Side-chain edits in a minibinder for phosphoribosylglycinamide formyltransferase

The target is a bacterial phosphoribosylglycinamide formyltransferase, or possibly one domain of it: MDPLPRIRAICLDLPECSERLSHGCPTFFVRTKKSFVKYIPSGYDEPGPTIWCPAPEGVQGELVDAEPTRFFVPPYVGHSGWIGVRLDIDPDWNEFTEIIRDAYRRVAPKKLVAELD

The starting design is a 76-residue minibinder: PRLSAAERRDLGENVYYFIYVGAWEYAEENGLEDDDEDIDDERFAAAREVVLRRYVREFGGDVDALRALYLEFAAQ

The two are predicted to dock like this:
Amino acid sequence: MDPLPRIRAICLDLPECSERLSHGCPTFFVRTKKSFVKYIPSGYDEPGPTIWCPAPEGVQGELVDAEPTRFFVPPYVGHSGWIGVRLDIDPDWNEFTEIIRDAYRRVAPKKLVAELD
Amino acid sequence: PRLSAAERRDLGENVYYFIYVGAWEYAEENGLEDDDEDIDDERFAAAREVVLRRYVREFGGDVDALRALYLEFAAQ
């Protein structure tokens, strides 16, 4: 199944989220400026489709240590605590939704984050 | 010596994301954003310069060439 439509639906339901291609990849921004999810098609850095997104402090290490086949340190942004998420290995869409919402909380203006709660 | 096309693309992606993500982190840490993400272009460019110089300290390279590479990839 193509996961991009579900990723898109989760992201675009968030306040003032927009989508555009960035470096050839569907990328989701708050207020057109701050990206918080990058959709990576199959074959770029993993055999299947993934997303890269910022994670709360310590969460990158926790998830990668616990489930290294599903979570990874993405190239270029991993040092900033971003996490890569395989979308095709034991997918848990409630989990992906919470990961994406946490990414949004880390980058979005406080007043927009208040709308989530 | 010249980088292959693939090596140049990888360097450009690395420089771009390091500076882009780093500039937003710097702006947040230093209170440069307000509630509406109204950071002016001058302040954001200054944040990018700080992070660019961190990149050079950590990884080396020519500051002017790397700045140009960042701007090229930012336009994609």

The binder's first helix lies across target loop residues H23, Y76, V77 and H79 and strand residues K33, K34, S35, K38 and W82. An acidic binder loop follows, reaching the target's R31, K34, P109 and K111. The site thus combines aromatic surfaces with positive charge.

All structures and binding outcomes here come from prediction, and none has been measured. Each mutant is made from, and compared with, the best design so far, called the incumbent. Edits always name binder residues.

Mutant 1. As a result of Y17→L, predicted affinity decreases. The tyrosine hydrogen-bonds to target K38 and rests against Y76 and V77, whereas the leucine mutant cannot be placed reliably. Leucine is hydrophobic but has neither the ring nor the hydroxyl, so either may matter. The starting design remains the incumbent.

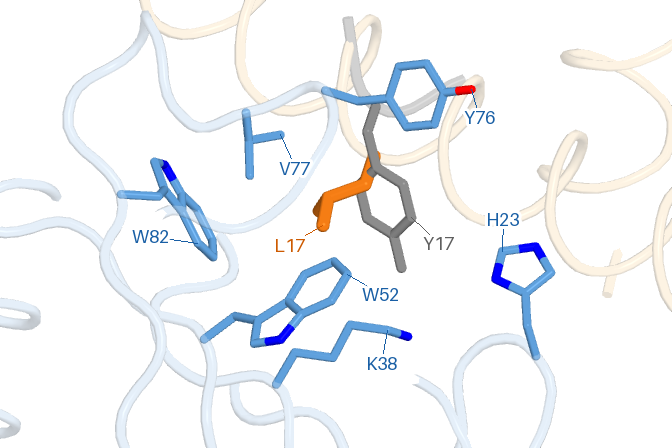
Y17→L near target K38, Y76 and V77, with the old side chain gray, the new one orange and target residues blue. These views use one predicted model apiece and draw its polar contacts as dashes; the text counts only contacts that most of the models share.

Mutant 2. Predicted affinity for the D40→S mutant stays about the same. Neither aspartate nor serine keeps a steady contact with the target from this loop position, which may be why the charge is dispensable. The edit is not kept.

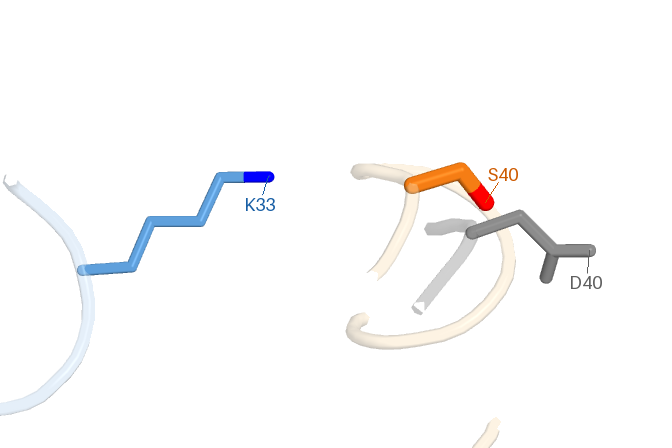
D40→S beside target K33.

Mutant 3. With the incumbent as the baseline, Y20→G + F73→M sharply lowers predicted affinity. Binder Y20 hydrogen-bonds to the backbone of target K33 and S35, while binder F73 meets target H23 through packing and a backbone hydrogen bond. The mutant has no dependable bound structure. Glycine may also destabilize the helix, but the effects of the two edits cannot be separated.

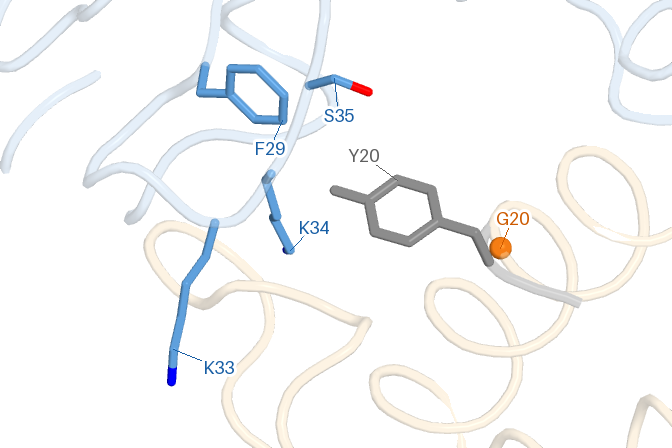
Y20→G, laid onto the incumbent's pose, near target F29, K33, K34 and S35.

Mutant 4. With F18→Y, the binder likely ranks alongside the incumbent in predicted affinity. Phenylalanine lies against target H79, and tyrosine only grazes it, suggesting that this contact contributes little.

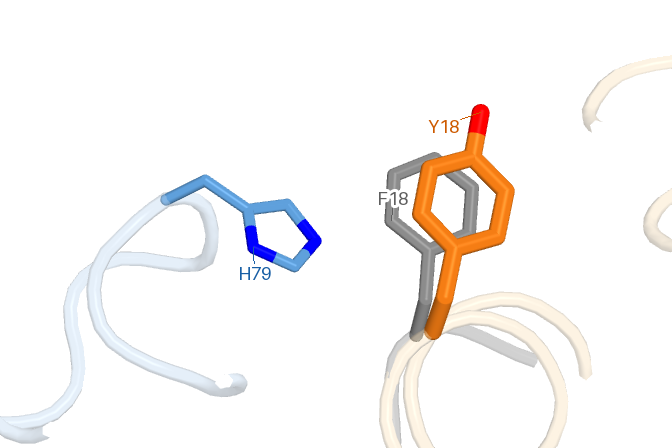
F18→Y beside target H79.

Mutant 5. F18→Y + E37→D is predicted to leave binding about as strong as the incumbent's. This time the tyrosine does rest on target H79, and the shorter acid preserves the contact with target P109. Binder D10 stops packing against target Y76, at no evident cost.

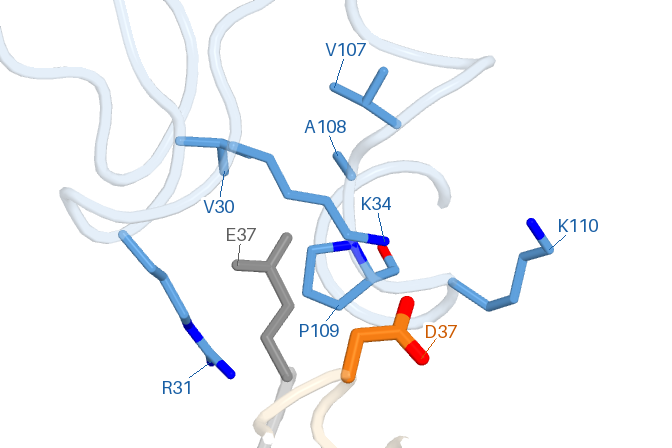
E37→D near target R31, K34 and P109.

Mutant 6. As a result of D10→R + E13→V, computed affinity decreases. In the incumbent, D10 hydrogen-bonds to target Y76 and E13 to target H23, and both lean on that tyrosine. The mutant's placement is uncertain. Losing either acid's interactions could be responsible, as could the added positive charge.

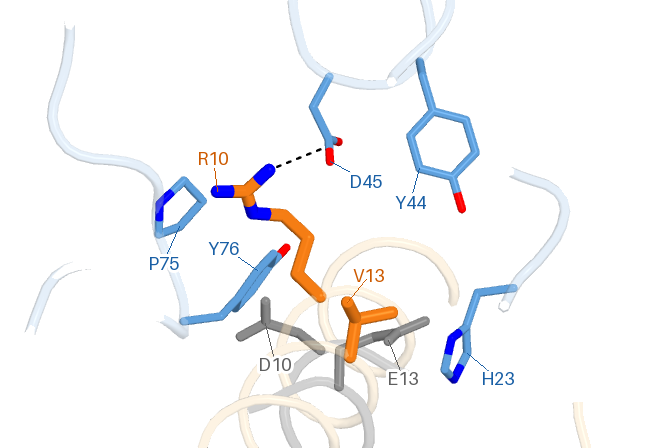
D10→R + E13→V near target H23, Y44, D45 and Y76.

Mutant 7. Predicted affinity for the E37→W mutant is essentially unchanged. Glutamate touches target P109, and tryptophan extends that contact to K33 and K34. The extra packing may only offset the loss of an acid near lysines, so a larger footprint need not be an advantage.

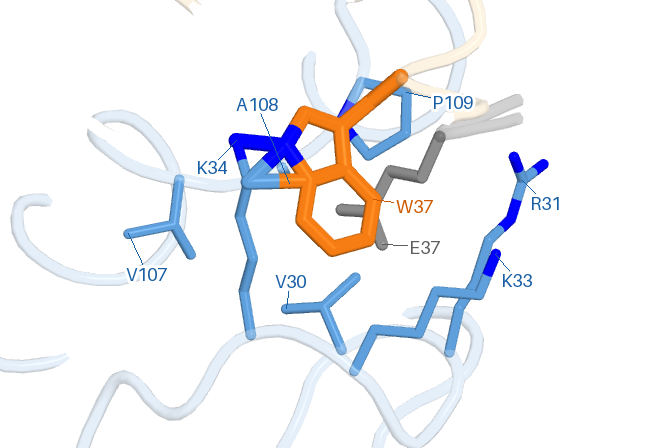
E37→W near target K33, K34 and P109.

Mutant 8. Relative to the incumbent, F18→L + D36→M greatly lowers modelled affinity. Binder F18 sits against target H79, while binder D36 forms a salt bridge with target K111 and a backbone hydrogen bond to R31. No convincing complex emerges for the mutant. Since position 18 tolerates tyrosine, suspicion falls on the lost acid, though neither edit is tested alone.

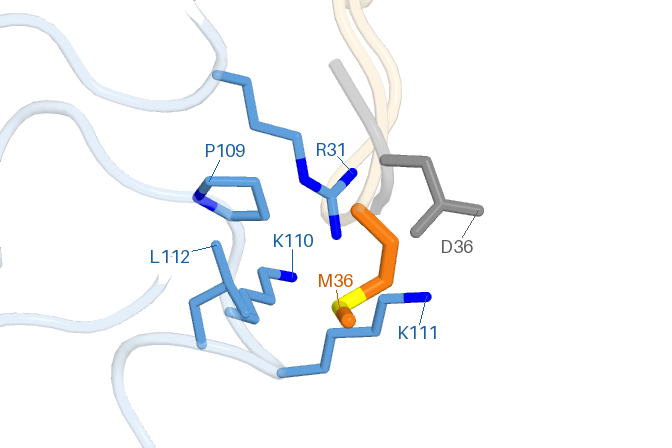
D36→M, laid onto the incumbent's pose, near target R31, K110 and K111.

Mutant 9. With F18→R, the binder is expected to bind about as well as the incumbent. Arginine lies against target H79 as phenylalanine does, so this position apparently has no need for an aromatic ring.

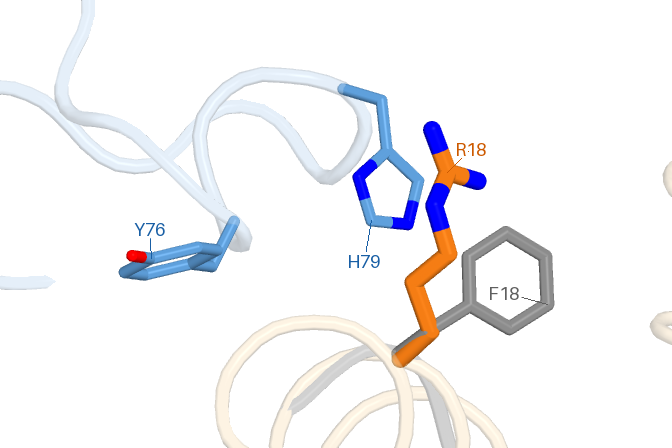
F18→R near target Y76 and H79.

Mutant 10. E33→R + I39→M may leave the binder about equally potent, according to the prediction. At binder position 33, a salt bridge with target K34 becomes a pairing of like charges, but the arginine hydrogen-bonds to the backbone of target V107. Either residue at position 39 merely brushes target K33. Binder Y17 gains contact with target W52, and binder D41 a salt bridge with target K33, so gains and losses may cancel.

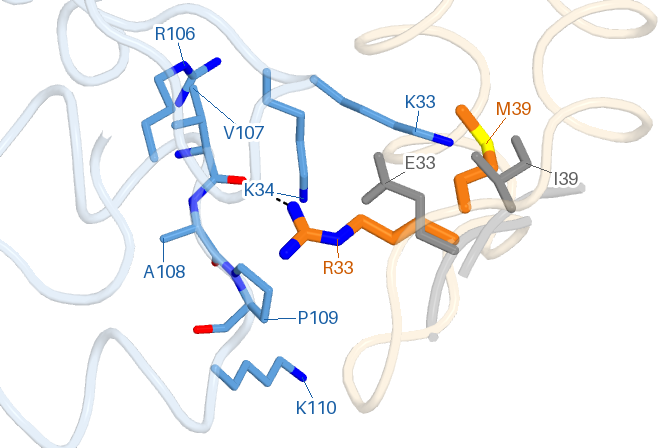
E33→R + I39→M near target K33, K34 and V107.

Mutant 11. As a result of Y20→E, predicted affinity increases. Glutamate gives up tyrosine's hydrogen bonds to the backbone of target K33 and S35 and hardly reaches K33. Meanwhile, binder D35 settles against target P109 and K110, hydrogen-bonding to the latter's backbone, and binder E37 leaves P109. The gain may come from these loop contacts or from added negative charge near the target's lysines. This mutant becomes the incumbent.

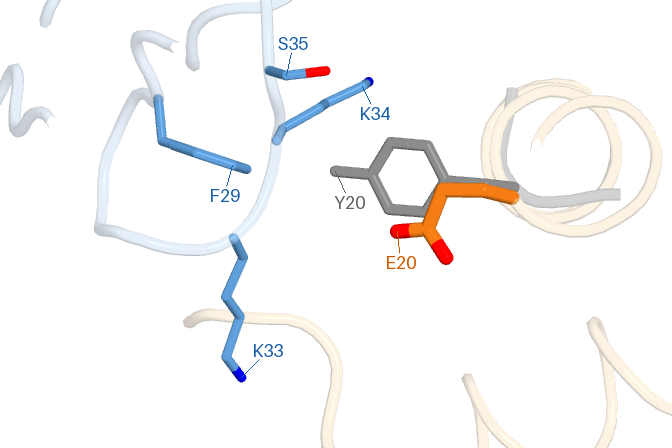
Y20→E near target K33, K34 and S35.

Mutant 12. Predicted affinity for the D10→K mutant goes down. Aspartate hydrogen-bonds to target Y76 and packs against it, while lysine makes only glancing contact. Together with mutant 6, this suggests that a short hydrogen-bond acceptor suits the position better than a long, positive side chain.

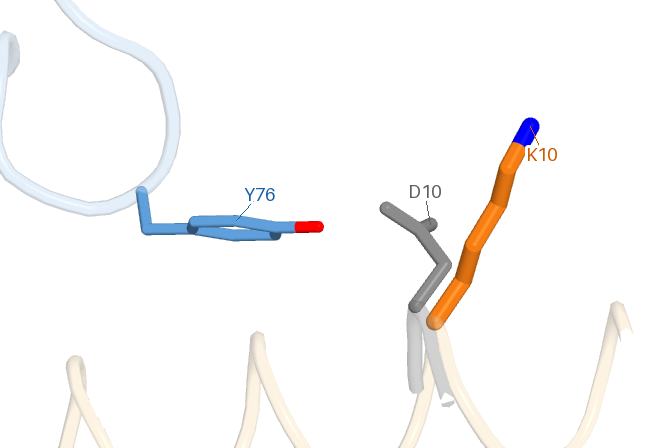
D10→K beside target Y76.

Mutant 13. Against the incumbent, E13→R lowers computed affinity. Arginine stays on target Y76, reaches Y44 and forms a salt bridge with D45, but abandons glutamate's hydrogen bond and packing with target H23. Binder D35 also loses its hold on target P109 and K110. The new salt bridge apparently cannot repay these losses.

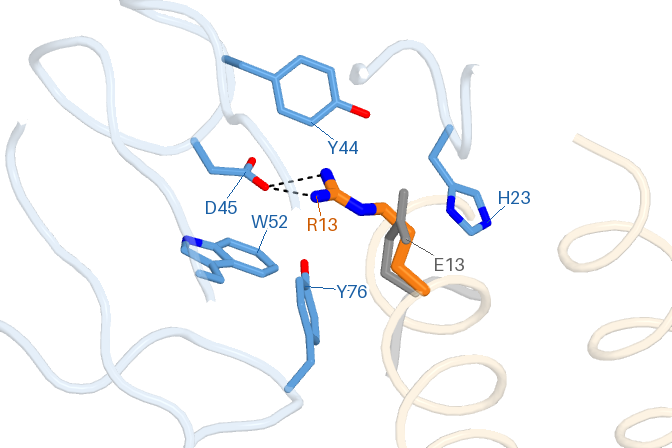
E13→R near target H23, Y44, D45 and Y76.

Mutant 14. With V21→I + D40→S, the binder likely ranks above the incumbent in predicted affinity. Valine contacts target W82, and isoleucine, one carbon larger, also reaches V77. The new serine just skims target K33, while binder D38 gains a hydrogen bond to target T32 and binder D35 leaves target P109. Because D40→S alone is neutral in the starting design, fuller hydrophobic packing is the likelier cause, although the background now differs. Both edits carry forward.

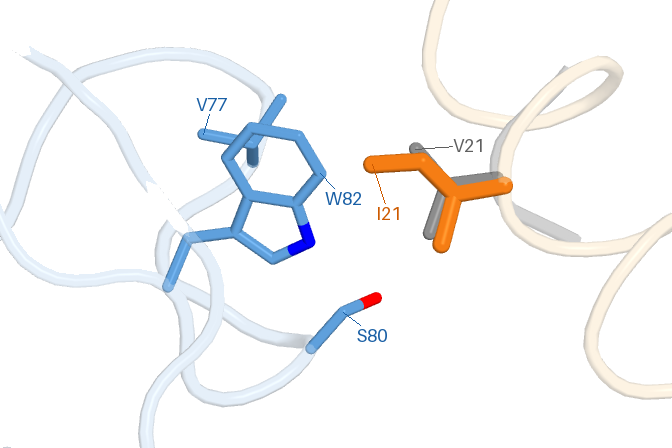
V21→I near target V77, S80 and W82.

Mutant 15. F18→W + E33→L is predicted to make the binder about as potent as the incumbent. Tryptophan firms up a now faint contact with target H79, while leucine forfeits the salt bridge with target K34. In the binder loop, D36 and E37 take over D35's hydrogen bonds to target R31 and K110. These changes may balance, or each may matter little. Neither edit is kept.

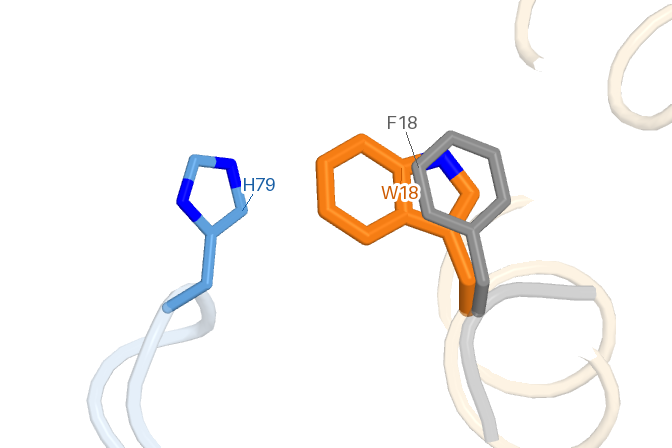
F18→W beside target H79.

Mutant 16. As a result of E13→L + E20→Y, modelled affinity increases. Leucine loses the hydrogen bond to target H23 but still packs against both H23 and Y76, plausibly avoiding the cost of burying a charge. The restored tyrosine hydrogen-bonds to the backbone of target K33 and S35, and to the S35 side chain. Binder R9 and D38 gain hydrogen bonds to the target backbone at H23 and T32, respectively, while binder Y17 and F73 lose packing on target W52 and H23. Mutant 11 hints that leucine drives the gain, but nothing isolates it. Both edits enter the incumbent.

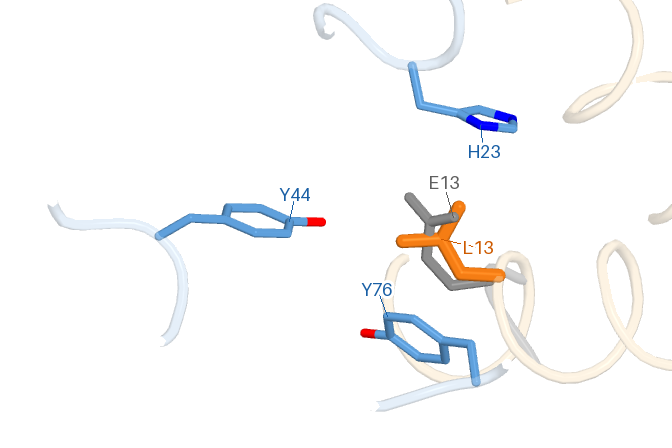
E13→L near target H23, Y44 and Y76.

Mutant 17. Predicted affinity for the Y17→Q + Y20→L mutant falls steeply. The edits remove the tyrosine that engages target K38, Y76 and V77 along with the one bonded to target K33 and S35, and no reliable binding arrangement remains. This agrees with mutant 1 about position 17, though each edit's share is unknown.

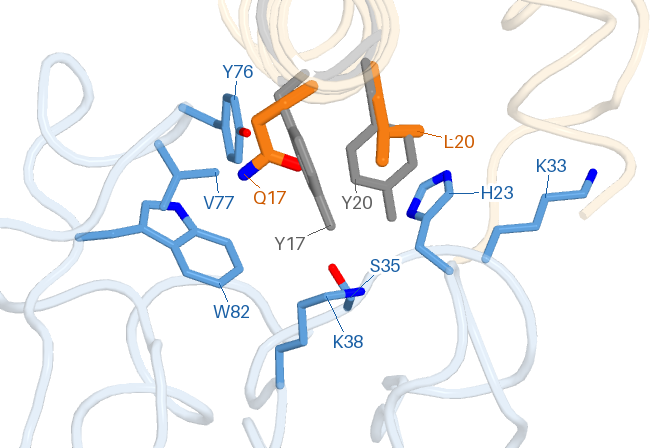
Y17→Q + Y20→L, laid onto the incumbent's pose, near target K33, S35, K38 and Y76.

Mutant 18. With the incumbent as the baseline, A5→P keeps predicted affinity roughly level. Neither residue has a lasting target contact, although binder R9 loses its hydrogen bond to the backbone of target H23. Proline is often tolerated near the start of a helix, which may apply here. The incumbent stays.

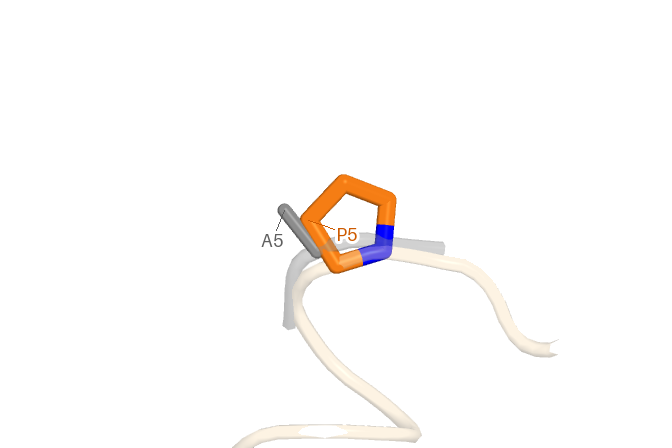
A5→P, with no target residue close enough to be drawn.

Mutant 19. With Y16→H + Y20→T, the binder is expected to bind less well than the incumbent. Histidine preserves the contact with target H23, but threonine makes none of tyrosine's hydrogen bonds to target K33 and S35. Binder E28 loses its salt bridge with target R106, and the binder loop's contacts shift from D35 to D36 and E37. The direct losses point to position 20, without clearing the histidine. Neither edit is kept.

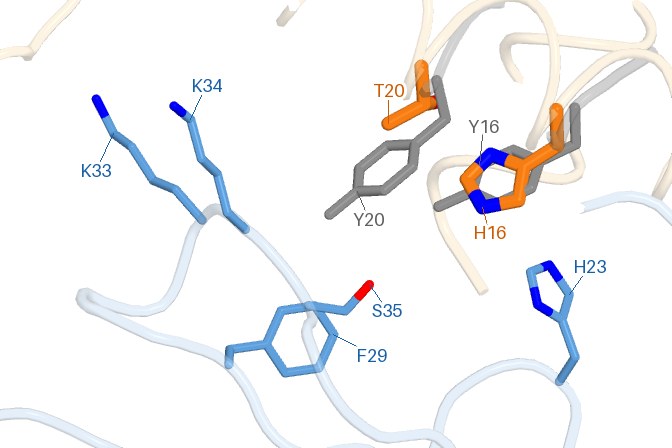
Y16→H + Y20→T near target H23, K33 and S35.

The best design overall is mutant 16: PRLSAAERRDLGLNVYYFIYIGAWEYAEENGLEDDDEDISDERFAAAREVVLRRYVREFGGDVDALRALYLEFAAQ

It differs from the start by E13→L + V21→I + D40→S, with position 20 back at tyrosine. Its predicted binding is far better than the starting design's, and its interface is modelled with confidence.

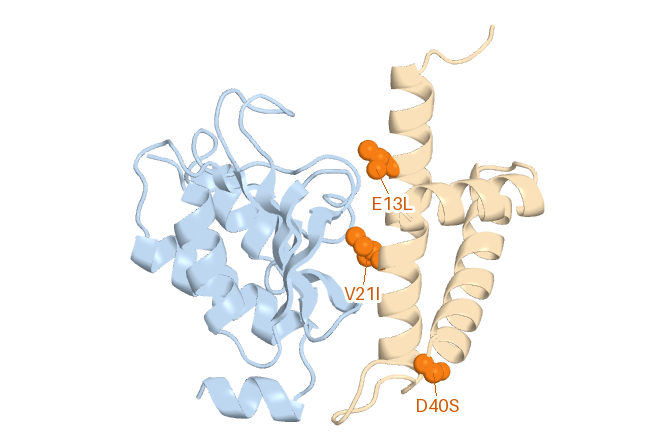
The final complex, with the target pale blue, the binder pale orange and side chains that differ from the start as orange spheres.

The predictions favor a binder whose first helix carries the interface. That means aspartate at position 10 for target Y76, tyrosine at 17 for target K38, Y76 and V77, and a side chain at 13 that spans target H23 and Y76, as leucine does. At 21, they appear to prefer a hydrophobic residue large enough to reach target V77 as well as W82. Position 20 accepts a hydrogen-bonding tyrosine or a glutamate, which comes out ahead in the only direct comparison. Glycine, leucine and threonine there appear only in double mutants predicted to bind more weakly.

Beyond the helix, the predictions favor an acidic loop facing the target's basic residues, probably including binder D36 opposite target K111. Binder positions 5, 18, 33, 37, 39 and 40 each tolerate some change. The edits to avoid are those that put positive charge at 10 or 13, replace Y17, or give up position 13's contact with target H23, even in exchange for a new salt bridge.